The target was the lysozyme inhibitor LprI-like N-terminal domain-containing protein from Acetobacter, or possibly one domain of it.

Target sequence: MHLQQTVQNIQEKMPGSHLEQLQQMEKTWVLYKNSFCDAEYALYDGASGGPPAHFACLEALTRHHEDELKTTYGRYLD

Starting antibody Fv, numbered sequentially along each chain: VH: EVQLVESGGGLVQPGGSLRLSCAASGYTISDALSNWVRQAPGKGLEWVGMIVDYLYYDRYNQKFKDRFTISVDKSKNTLYLQMNSLRAEDTAVYYCARFPLGRDPSEPDYWGQGTLVTVSS VL: DIQMTQSPSSLSASVGDRVTITCRASKTISNYLAWYQQKPGKAPKLLIYSASSLQSGVPSRFSGSGSGTDFTLTISSLQPEDFATYYCQQYDRTPYTFGQGTKVEIK

Predicted starting complex, target first:
Amino acid sequence: MHLQQTVQNIQEKMPGSHLEQLQQMEKTWVLYKNSFCDAEYALYDGASGGPPAHFACLEALTRHHEDELKTTYGRYLD
Amino acid sequence: EVQLVESGGGLVQPGGSLRLSCAASGYTISDALSNWVRQAPGKGLEWVGMIVDYLYYDRYNQKFKDRFTISVDKSKNTLYLQMNSLRAEDTAVYYCARFPLGRDPSEPDYWGQGTLVTVSS
Amino acid sequence: DIQMTQSPSSLSASVGDRVTITCRASKTISNYLAWYQQKPGKAPKLLIYSASSLQSGVPSRFSGSGSGTDFTLTISSLQPEDFATYYCQQYDRTPYTFGQGTKVEIK
Repeated sequence: MHLQQTVQNIQEKMPGSHLEQLQQMEKTWVLYKNSFCDAEYALYDGASGGPPAHFACLEALTRHHEDELKTTYGRYLD
Repeated sequence: EVQLVESGGGLVQPGGSLRLSCAASGYTISDALSNWVRQAPGKGLEWVGMIVDYLYYDRYNQKFKDRFTISVDKSKNTLYLQMNSLRAEDTAVYYCARFPLGRDPSEPDYWGQGTLVTVSS
Repeated sequence: DIQMTQSPSSLSASVGDRVTITCRASKTISNYLAWYQQKPGKAPKLLIYSASSLQSGVPSRFSGSGSGTDFTLTISSLQPEDFATYYCQQYDRTPYTFGQGTKVEIK
């Protein structure tokens, strides 16, 4: 929820000429995050704890990415 | 009270497309683990795919990956299944479901009542 | 993909009988296995999660056991309302595959 709202707020206030770069960066970040967390998950190979660790990875990287957006695009968030 | 209501099923010709909807109430669908599951007449359950919208994460049964797409519209609190290049074997009742599995398996599952898709000449 | 193989495909039993359904995974899934009940014309209903944990509101005559690759659903004393098809599903890793189902008929 928080990342989606942060991205929406940035997009609403940033100059339209910069939207393509933001959207491409977000697309690339999604691919990286999902690949990274799937790769970490694969290390469990059926051992106990795999599913909870997988979602924890997704949540942690999403939270970190939101923090980076707040730093980079903070001028559009007040 | 949690409710899921599917719609958009019907008769379609082979090669056609159809978008199913699953309207959620009683919770925010973007925050949940949402699934599509189908059941051909007289056959078993088959998992189609899932989305966790707030994490930008989705996965599909490989059988459907290039033809089916799952999405969420937050403003309508609705889950979608876009089905393209439909074949006769895609004839099934399609269920949307909120599974607690993976995040909190002690919570109840919630299912819609299903919507029938018939792919026939 | 992890195949889930249920046995038997169908069975008939009398009210009061003990019924056992098995499910085998093609790879270890630890305890990430669920059992569902589905009655004709209805959506499936979760009975058992984490292989052996009973879902709230499910009668205590249902129980699950197993870990790794071999799992069992037991109905200790079959009741007329237990006429249904039962499915196992693994949720250790995507795709979250179902078994083919076991149809239980009451004599």

All structures and binding outcomes described here were computed, and none was measured by experiment.

## Candidate 1: VH D53R + VH L55V

Both mutations lay in CDR-H2. VH D53 had hydrogen-bonded to target Q4, while VH L55 had made a backbone hydrogen bond to target K33 and rested against the helical target residues L58, E59 and T62.

The pair was predicted to destabilize the complex severely and was discarded. No reliable binding arrangement emerged. Arginine may have been too long for its site, or valine too short to reach the helix, but their effects could not be separated.

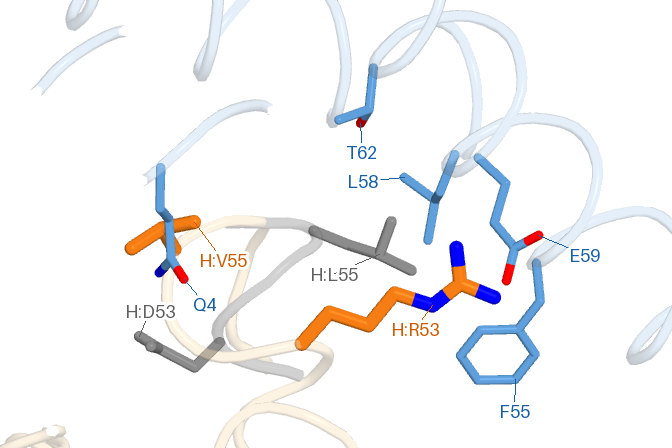
VH D53R + VH L55V overlaid on the earlier pose, with old side chains in gray, new ones in orange, and target Q4, F55, L58, E59 and T62 in blue. In every panel, a dashed line is a polar contact in that particular model; the text counts only contacts that most of the models share.

## Candidate 2: VH D53H

Histidine replaced the CDR-H2 aspartate that had hydrogen-bonded to target Q4.

Predicted binding was essentially unchanged, and the starting sequence remained the best design so far. VH H53 kept the hydrogen bonding and also leaned against target Q4. In CDR-H3, VH D104 and P105 met the target's P51–P52 stretch, while VH R103 left target F55. Position 53 probably did not require a negative charge, since its partner was a neutral amide.

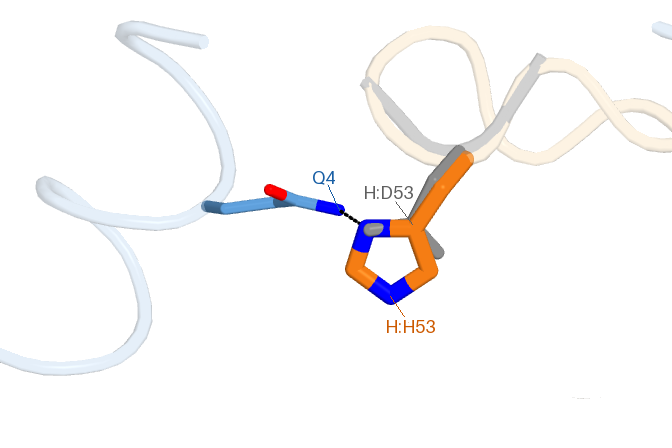
VH D53H beside target Q4.

## Candidate 3: VH G102S

This mutation added a small polar side chain in CDR-H3, where glycine had only grazed target P51 and F55.

It was expected neither to help nor to hurt, and was not retained. VH S102 settled against target F55, but a small hydroxyl-bearing group presumably gained little from a nonpolar ring.

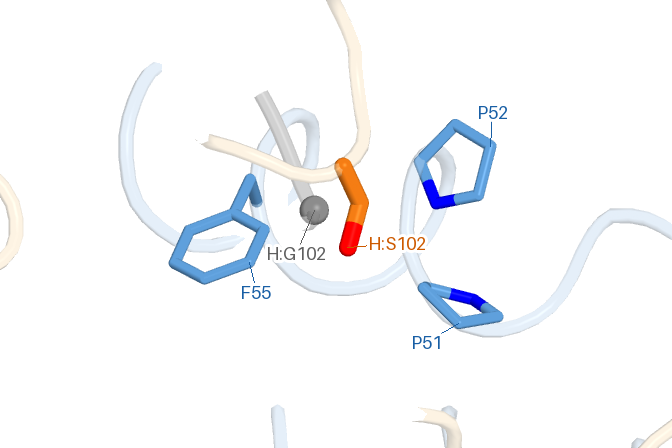
VH G102S near target P51, P52 and F55.

## Candidate 4: VH Y57E

Glutamate replaced VH Y57 in CDR-H2. The tyrosine had lain against target N34, H54 and L58 and hydrogen-bonded to target D38.

The modelled interface deteriorated sharply, so tyrosine stayed. The antibody could no longer be placed with confidence. Removing the ring probably cost the packing against these helical residues, and a carboxylate near target D38 may have added repulsion.

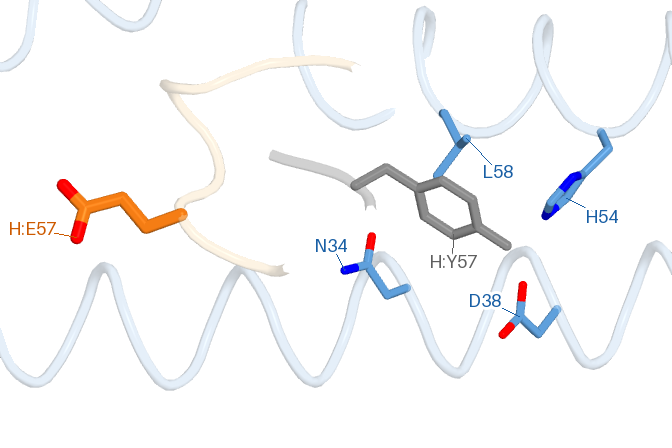
VH Y57E superimposed on the earlier pose, with target N34, D38, H54 and L58.

## Candidate 5: VH Y57K

The same tyrosine, set among target N34, H54 and L58 and bonded to target D38, became lysine.

This candidate was predicted to bind far more weakly and was dropped. It yielded no dependable pose. Although lysine could in principle pair with aspartate, a complementary charge on a flexible chain apparently could not replace a rigid ring that both filled space and positioned a hydrogen bond.

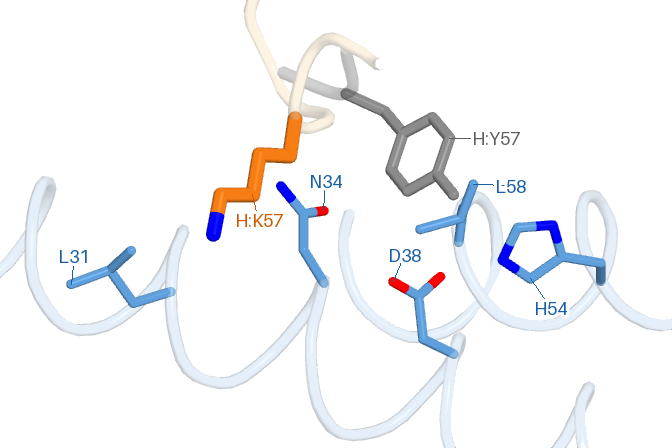
VH Y57K overlaid on the earlier pose, with target L31, N34, D38, H54 and L58.

## Candidate 6: VH Y56V

Valine replaced the neighbouring CDR-H2 tyrosine, which had touched target L3, Q4 and V30 and made a backbone hydrogen bond to target N34.

The mutation was predicted to stabilize the complex, and this became the best design so far. VH V56 still touched target Q4 and V30, and its backbone hydrogen bonding now included target K33 as well as N34. Contact with target L3 disappeared, as did the hydrogen bond from VH S30 to target Q4 and the contact of VH R103 with target F55. The smaller side chain may have let the loop sit more snugly against the helix, outweighing those losses.

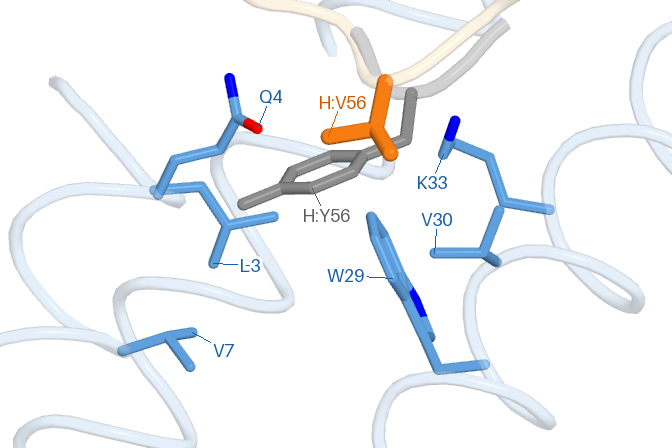
VH Y56V among target L3, Q4, V7, W29, V30 and K33.

## Candidate 7: VH V52F

With VH Y56V carried forward, phenylalanine replaced VH V52, a CDR-H2 residue that had just brushed target F55.

The change was expected to hurt badly and was rejected. VH F52 did press against target F55, and VH R103 returned to that ring, but VH Y54 lost its hydrogen bond to target E59. The added bulk may have shifted CDR-H2, buying a local contact at the expense of the loop's fit.

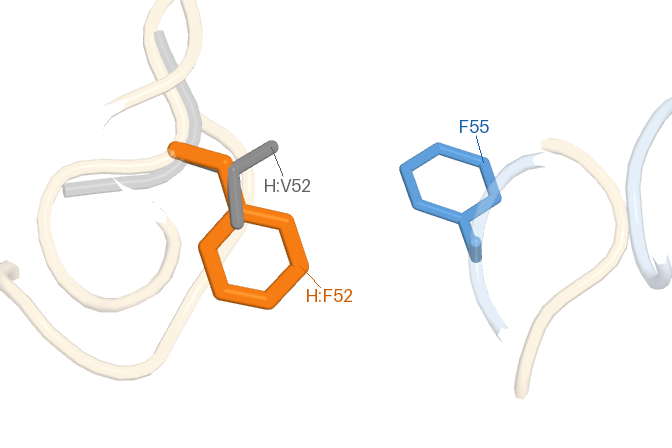
VH V52F next to target F55.

## Candidate 8: VH G102Y + VL Y32F

VH G102 had no persistent target contact at this stage. VL Y32, in CDR-L1, had covered target P51 and P52 and hydrogen-bonded to the backbone of target G49.

Together the mutations were predicted to destabilize the complex greatly, and neither was kept. VL F32 preserved the proline contacts but lacked the hydroxyl for the hydrogen bond, while VH Y102 scarcely reached target P51. The missing bond, poorly accommodated bulk in CDR-H3, or both could have been responsible.

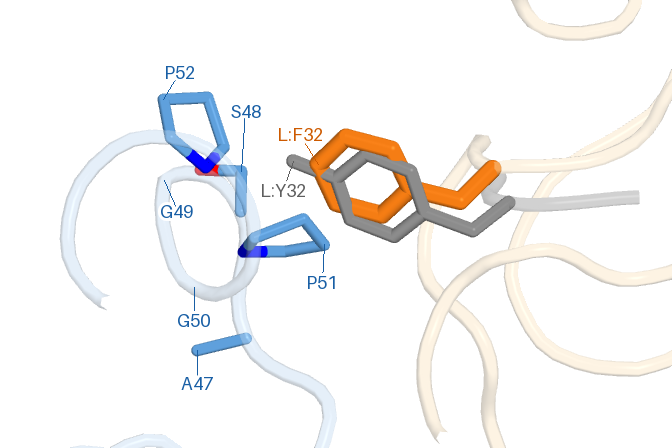
VL Y32F alongside the target segment from A47 to P52.

## Candidate 9: VH L55Q + VH R59K

In CDR-H2, VH L55 had contacted target L58 and E59 and made a backbone hydrogen bond to target K33. VH R59 had formed a salt bridge with target D38.

Much weaker binding was predicted, and the best design so far stood. No trustworthy pose was available to assign the cause. Glutamine brought a polar amide to a site that had held a hydrocarbon, while lysine kept arginine's charge but lost the flat guanidinium group that pairs well with carboxylates. Either might have mattered.

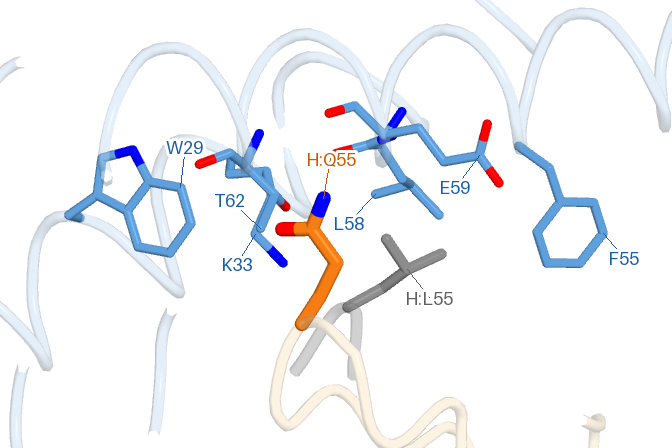
VH L55Q placed on the earlier pose, with target W29, K33, F55, L58, E59 and T62.

## Candidate 10: VL R93L

Leucine replaced a CDR-L3 arginine that had rested on target Y41 and shared a backbone hydrogen bond with it.

The modelled interface deteriorated markedly, and the mutation was set aside. Yet VL L93 kept both interactions, and VH R103 gained contact with target F55. The contacts did not explain the result.

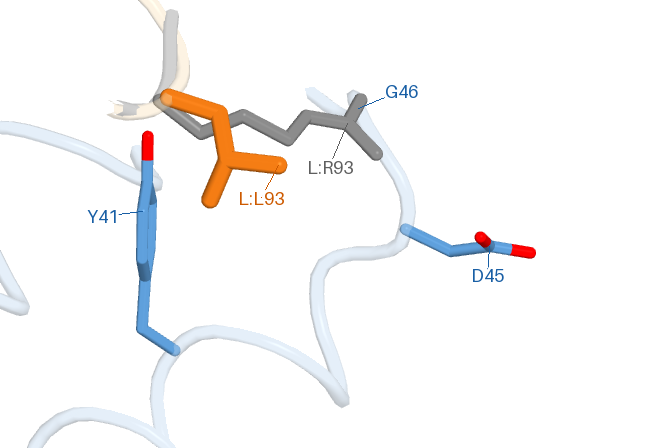
VL R93L near target Y41, D45 and G46.

## Candidate 11: VH Y57F + VL R93T

VH Y57 had nestled against target N34, H54 and L58 while hydrogen-bonding to target D38. VL R93 had engaged target Y41 through packing and a backbone hydrogen bond.

This combination was expected to hurt severely and went no further. Its binding geometry was unresolved. Phenylalanine lacks the hydroxyl that had reached target D38, a plausible cause, but the VL mutation could also have contributed.

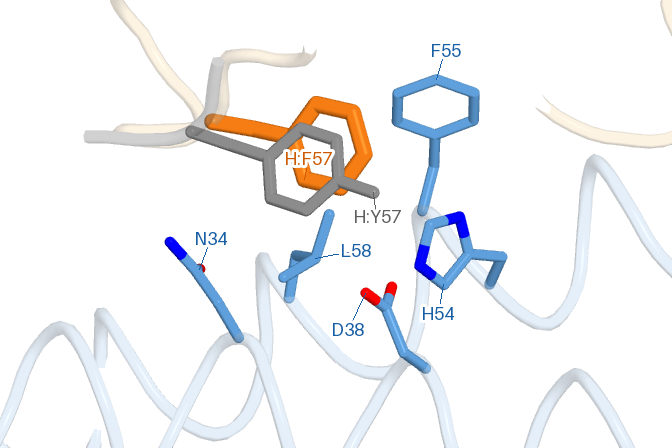
VH Y57F superimposed on the earlier pose, with target N34, D38, H54, F55 and L58.

## Candidate 12: VL D92Y + VL R93Y

Adjacent charged residues in CDR-L3 became tyrosines. Each had made a backbone hydrogen bond to target Y41, and VL R93 had also lain against it.

The resulting antibody was predicted to bind more tightly, and both mutations joined VH Y56V in the best design so far. VL Y92 retained its backbone bond, spread across target Y41, G46, A47 and P51, and hydrogen-bonded to the backbone of target A47. VL Y93 left target Y41 and bonded to the backbone of target G46.

Elsewhere, VH R103 formed a salt bridge with target E59, VH Y54 reached target M1, and VH Y57 added packing against target D38, although VL Y32 lost its bond to target G49. Tyrosine probably suited this target loop because its small residues left the backbone accessible to both a flat ring and a hydroxyl. The gain belonged to the pair, as neither mutation was made alone.

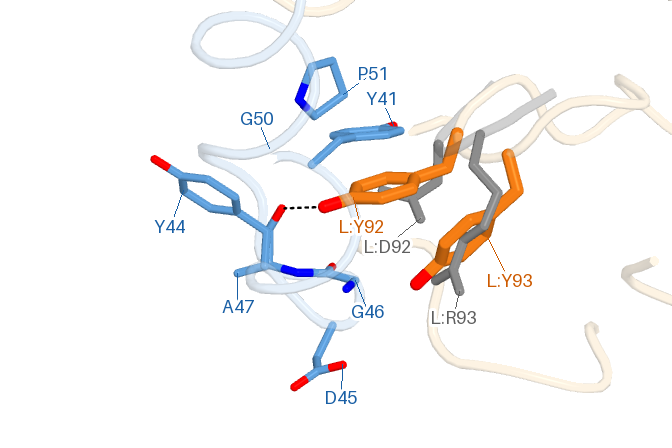
VL D92Y + VL R93Y with target Y41, Y44, D45, G46, A47, G50 and P51.

## Candidate 13: VH Y57H

Histidine replaced VH Y57, which now touched target N34, D38, H54 and L58 and still hydrogen-bonded to D38.

The mutation was predicted to destabilize the complex strongly and was not adopted. No credible placement was found. Histidine is aromatic and can form hydrogen bonds, but it was probably too short and polar to reproduce tyrosine's combination of packing and reach.

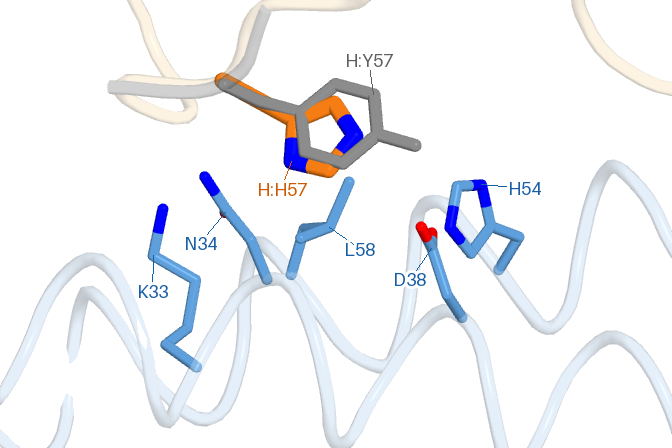
VH Y57H overlaid on the earlier pose, with target K33, N34, D38, H54 and L58.

## Candidate 14: VH L55Y

Tyrosine took the place of the CDR-H2 leucine that had sat against target L58 and E59, with a backbone hydrogen bond to target K33.

This candidate was predicted to bind much more weakly, so leucine remained. The pose was too uncertain to assign new contacts. Along with the valine and glutamine variants, both accompanied by other mutations, the result suggested a site matched to leucine's size and nonpolar character.

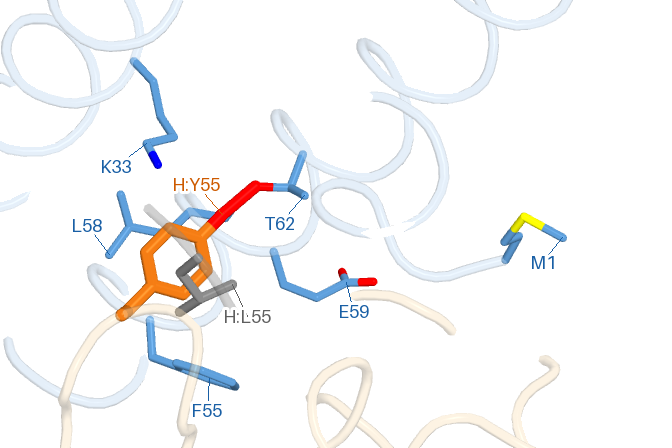
VH L55Y with target M1, K33, F55, L58, E59 and T62.

## Candidate 15: VH D53L + VH G102E

VH D53 had hydrogen-bonded to target Q4, whereas VH G102 had made only glancing contact with target F55.

The modelled interface deteriorated, and the pair was discarded. VH L53 touched target Q4 without hydrogen bonding, and VH E102 lay against target P51 and F55. VH V56 lost its backbone bond to target N34, while VH Y54 and Y57 lost packing against target M1 and D38, respectively. Likely costs were the forfeited polar interactions and a charge beside nonpolar rings, in unknown proportions.

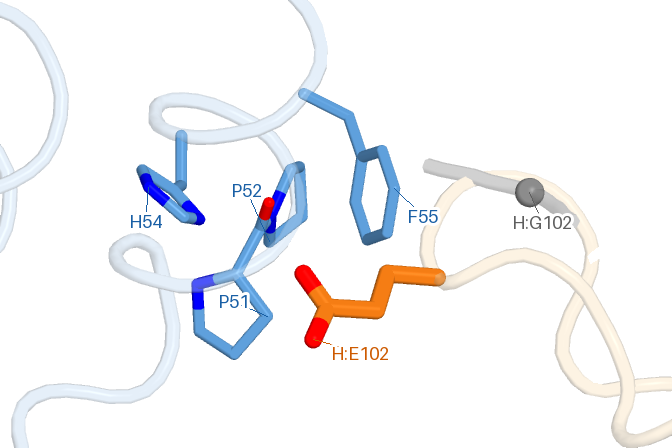
VH G102E near target P51, P52, H54 and F55.

## Candidate 16: VH G102L + VL S30G

Leucine replaced the CDR-H3 glycine that skimmed target F55, and glycine replaced a CDR-L1 serine that contacted target S48.

These mutations were expected to hurt and were not carried forward. VH L102 covered target P51 and F55, and VH D31 and Y54 gained contacts with target H2. However, VL G30 only grazed target G46, and packing was lost between VL T28 and target G46, VH Y54 and target M1, and VH Y57 and target D38. Glycine may have loosened CDR-L1, or leucine may have nudged the antibody out of position.

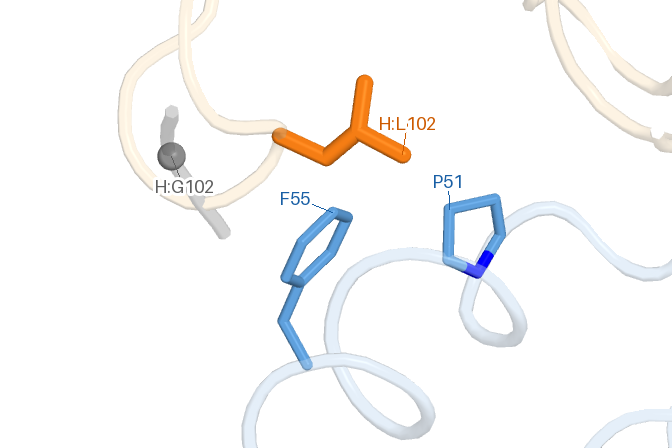
VH G102L beside target P51 and F55.

## Candidate 17: VL Y92F

This mutation removed the hydroxyl from VL Y92. That residue had covered target Y41, G46, A47 and P51, made a backbone hydrogen bond to Y41, and bonded to the backbone of A47.

Weaker binding was predicted, and tyrosine was retained. VL F92 kept the backbone bond to target Y41 and its contacts with target G46, A47 and P51, but the hydrogen bond to A47 vanished. Packing against target Y41 passed to VL Y93. VH V56 also lost its bond to target N34, and VH Y57 its packing against target D38. The hydroxyl thus appeared to contribute, probably by fastening the ring to the target loop.

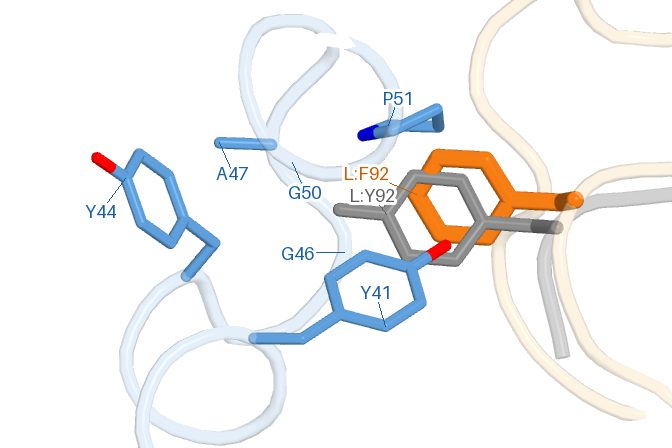
VL Y92F among target Y41, Y44, G46, A47, G50 and P51.

## The final design and the target's preferences

The best design overall was candidate 12, carrying VH Y56V + VL D92Y + VL R93Y. It was predicted to bind far more tightly than the starting antibody, and its interface was modelled with confidence.

Final sequence: VH: EVQLVESGGGLVQPGGSLRLSCAASGYTISDALSNWVRQAPGKGLEWVGMIVDYLVYDRYNQKFKDRFTISVDKSKNTLYLQMNSLRAEDTAVYYCARFPLGRDPSEPDYWGQGTLVTVSS VL: DIQMTQSPSSLSASVGDRVTITCRASKTISNYLAWYQQKPGKAPKLLIYSASSLQSGVPSRFSGSGSGTDFTLTISSLQPEDFATYYCQQYYYTPYTFGQGTKVEIK

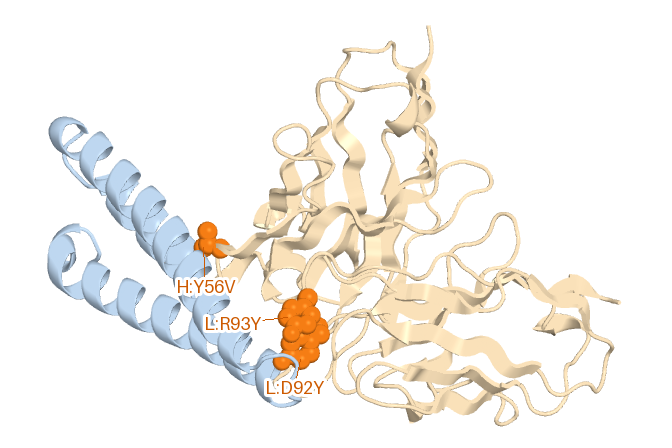
The whole final complex, with the target in pale blue, the antibody in pale orange, and side chains that differ from the start as orange spheres.

Against the target's helices, the predictions favored a closely fitted CDR-H2. This meant tyrosine at VH 57 to pack and reach target D38, leucine at VH 55 against target L58 and E59, and a compact valine at VH 56, with backbone bonds to target K33 and N34. Aspartate or histidine served at VH 53 as a hydrogen-bonding partner for target Q4. VH R59 and R103 paired with target D38 and E59, respectively, though neither arginine's contribution was isolated.

Along the target loop around G46 and A47, the predictions favored aromatic side chains able to hydrogen-bond to exposed backbone. The evidence was clearest for tyrosine at VL 92, while support for those at VL 93 and VL 32 came from paired mutations.

The predictions argued against replacing VH Y57 or L55, against a bulky ring at VH 52, and against leucine at VL 93. Serine was tolerated at VH 102, but larger residues there appeared only in unfavorable pairs. No candidate that added packing against target F55 was predicted to bind more tightly.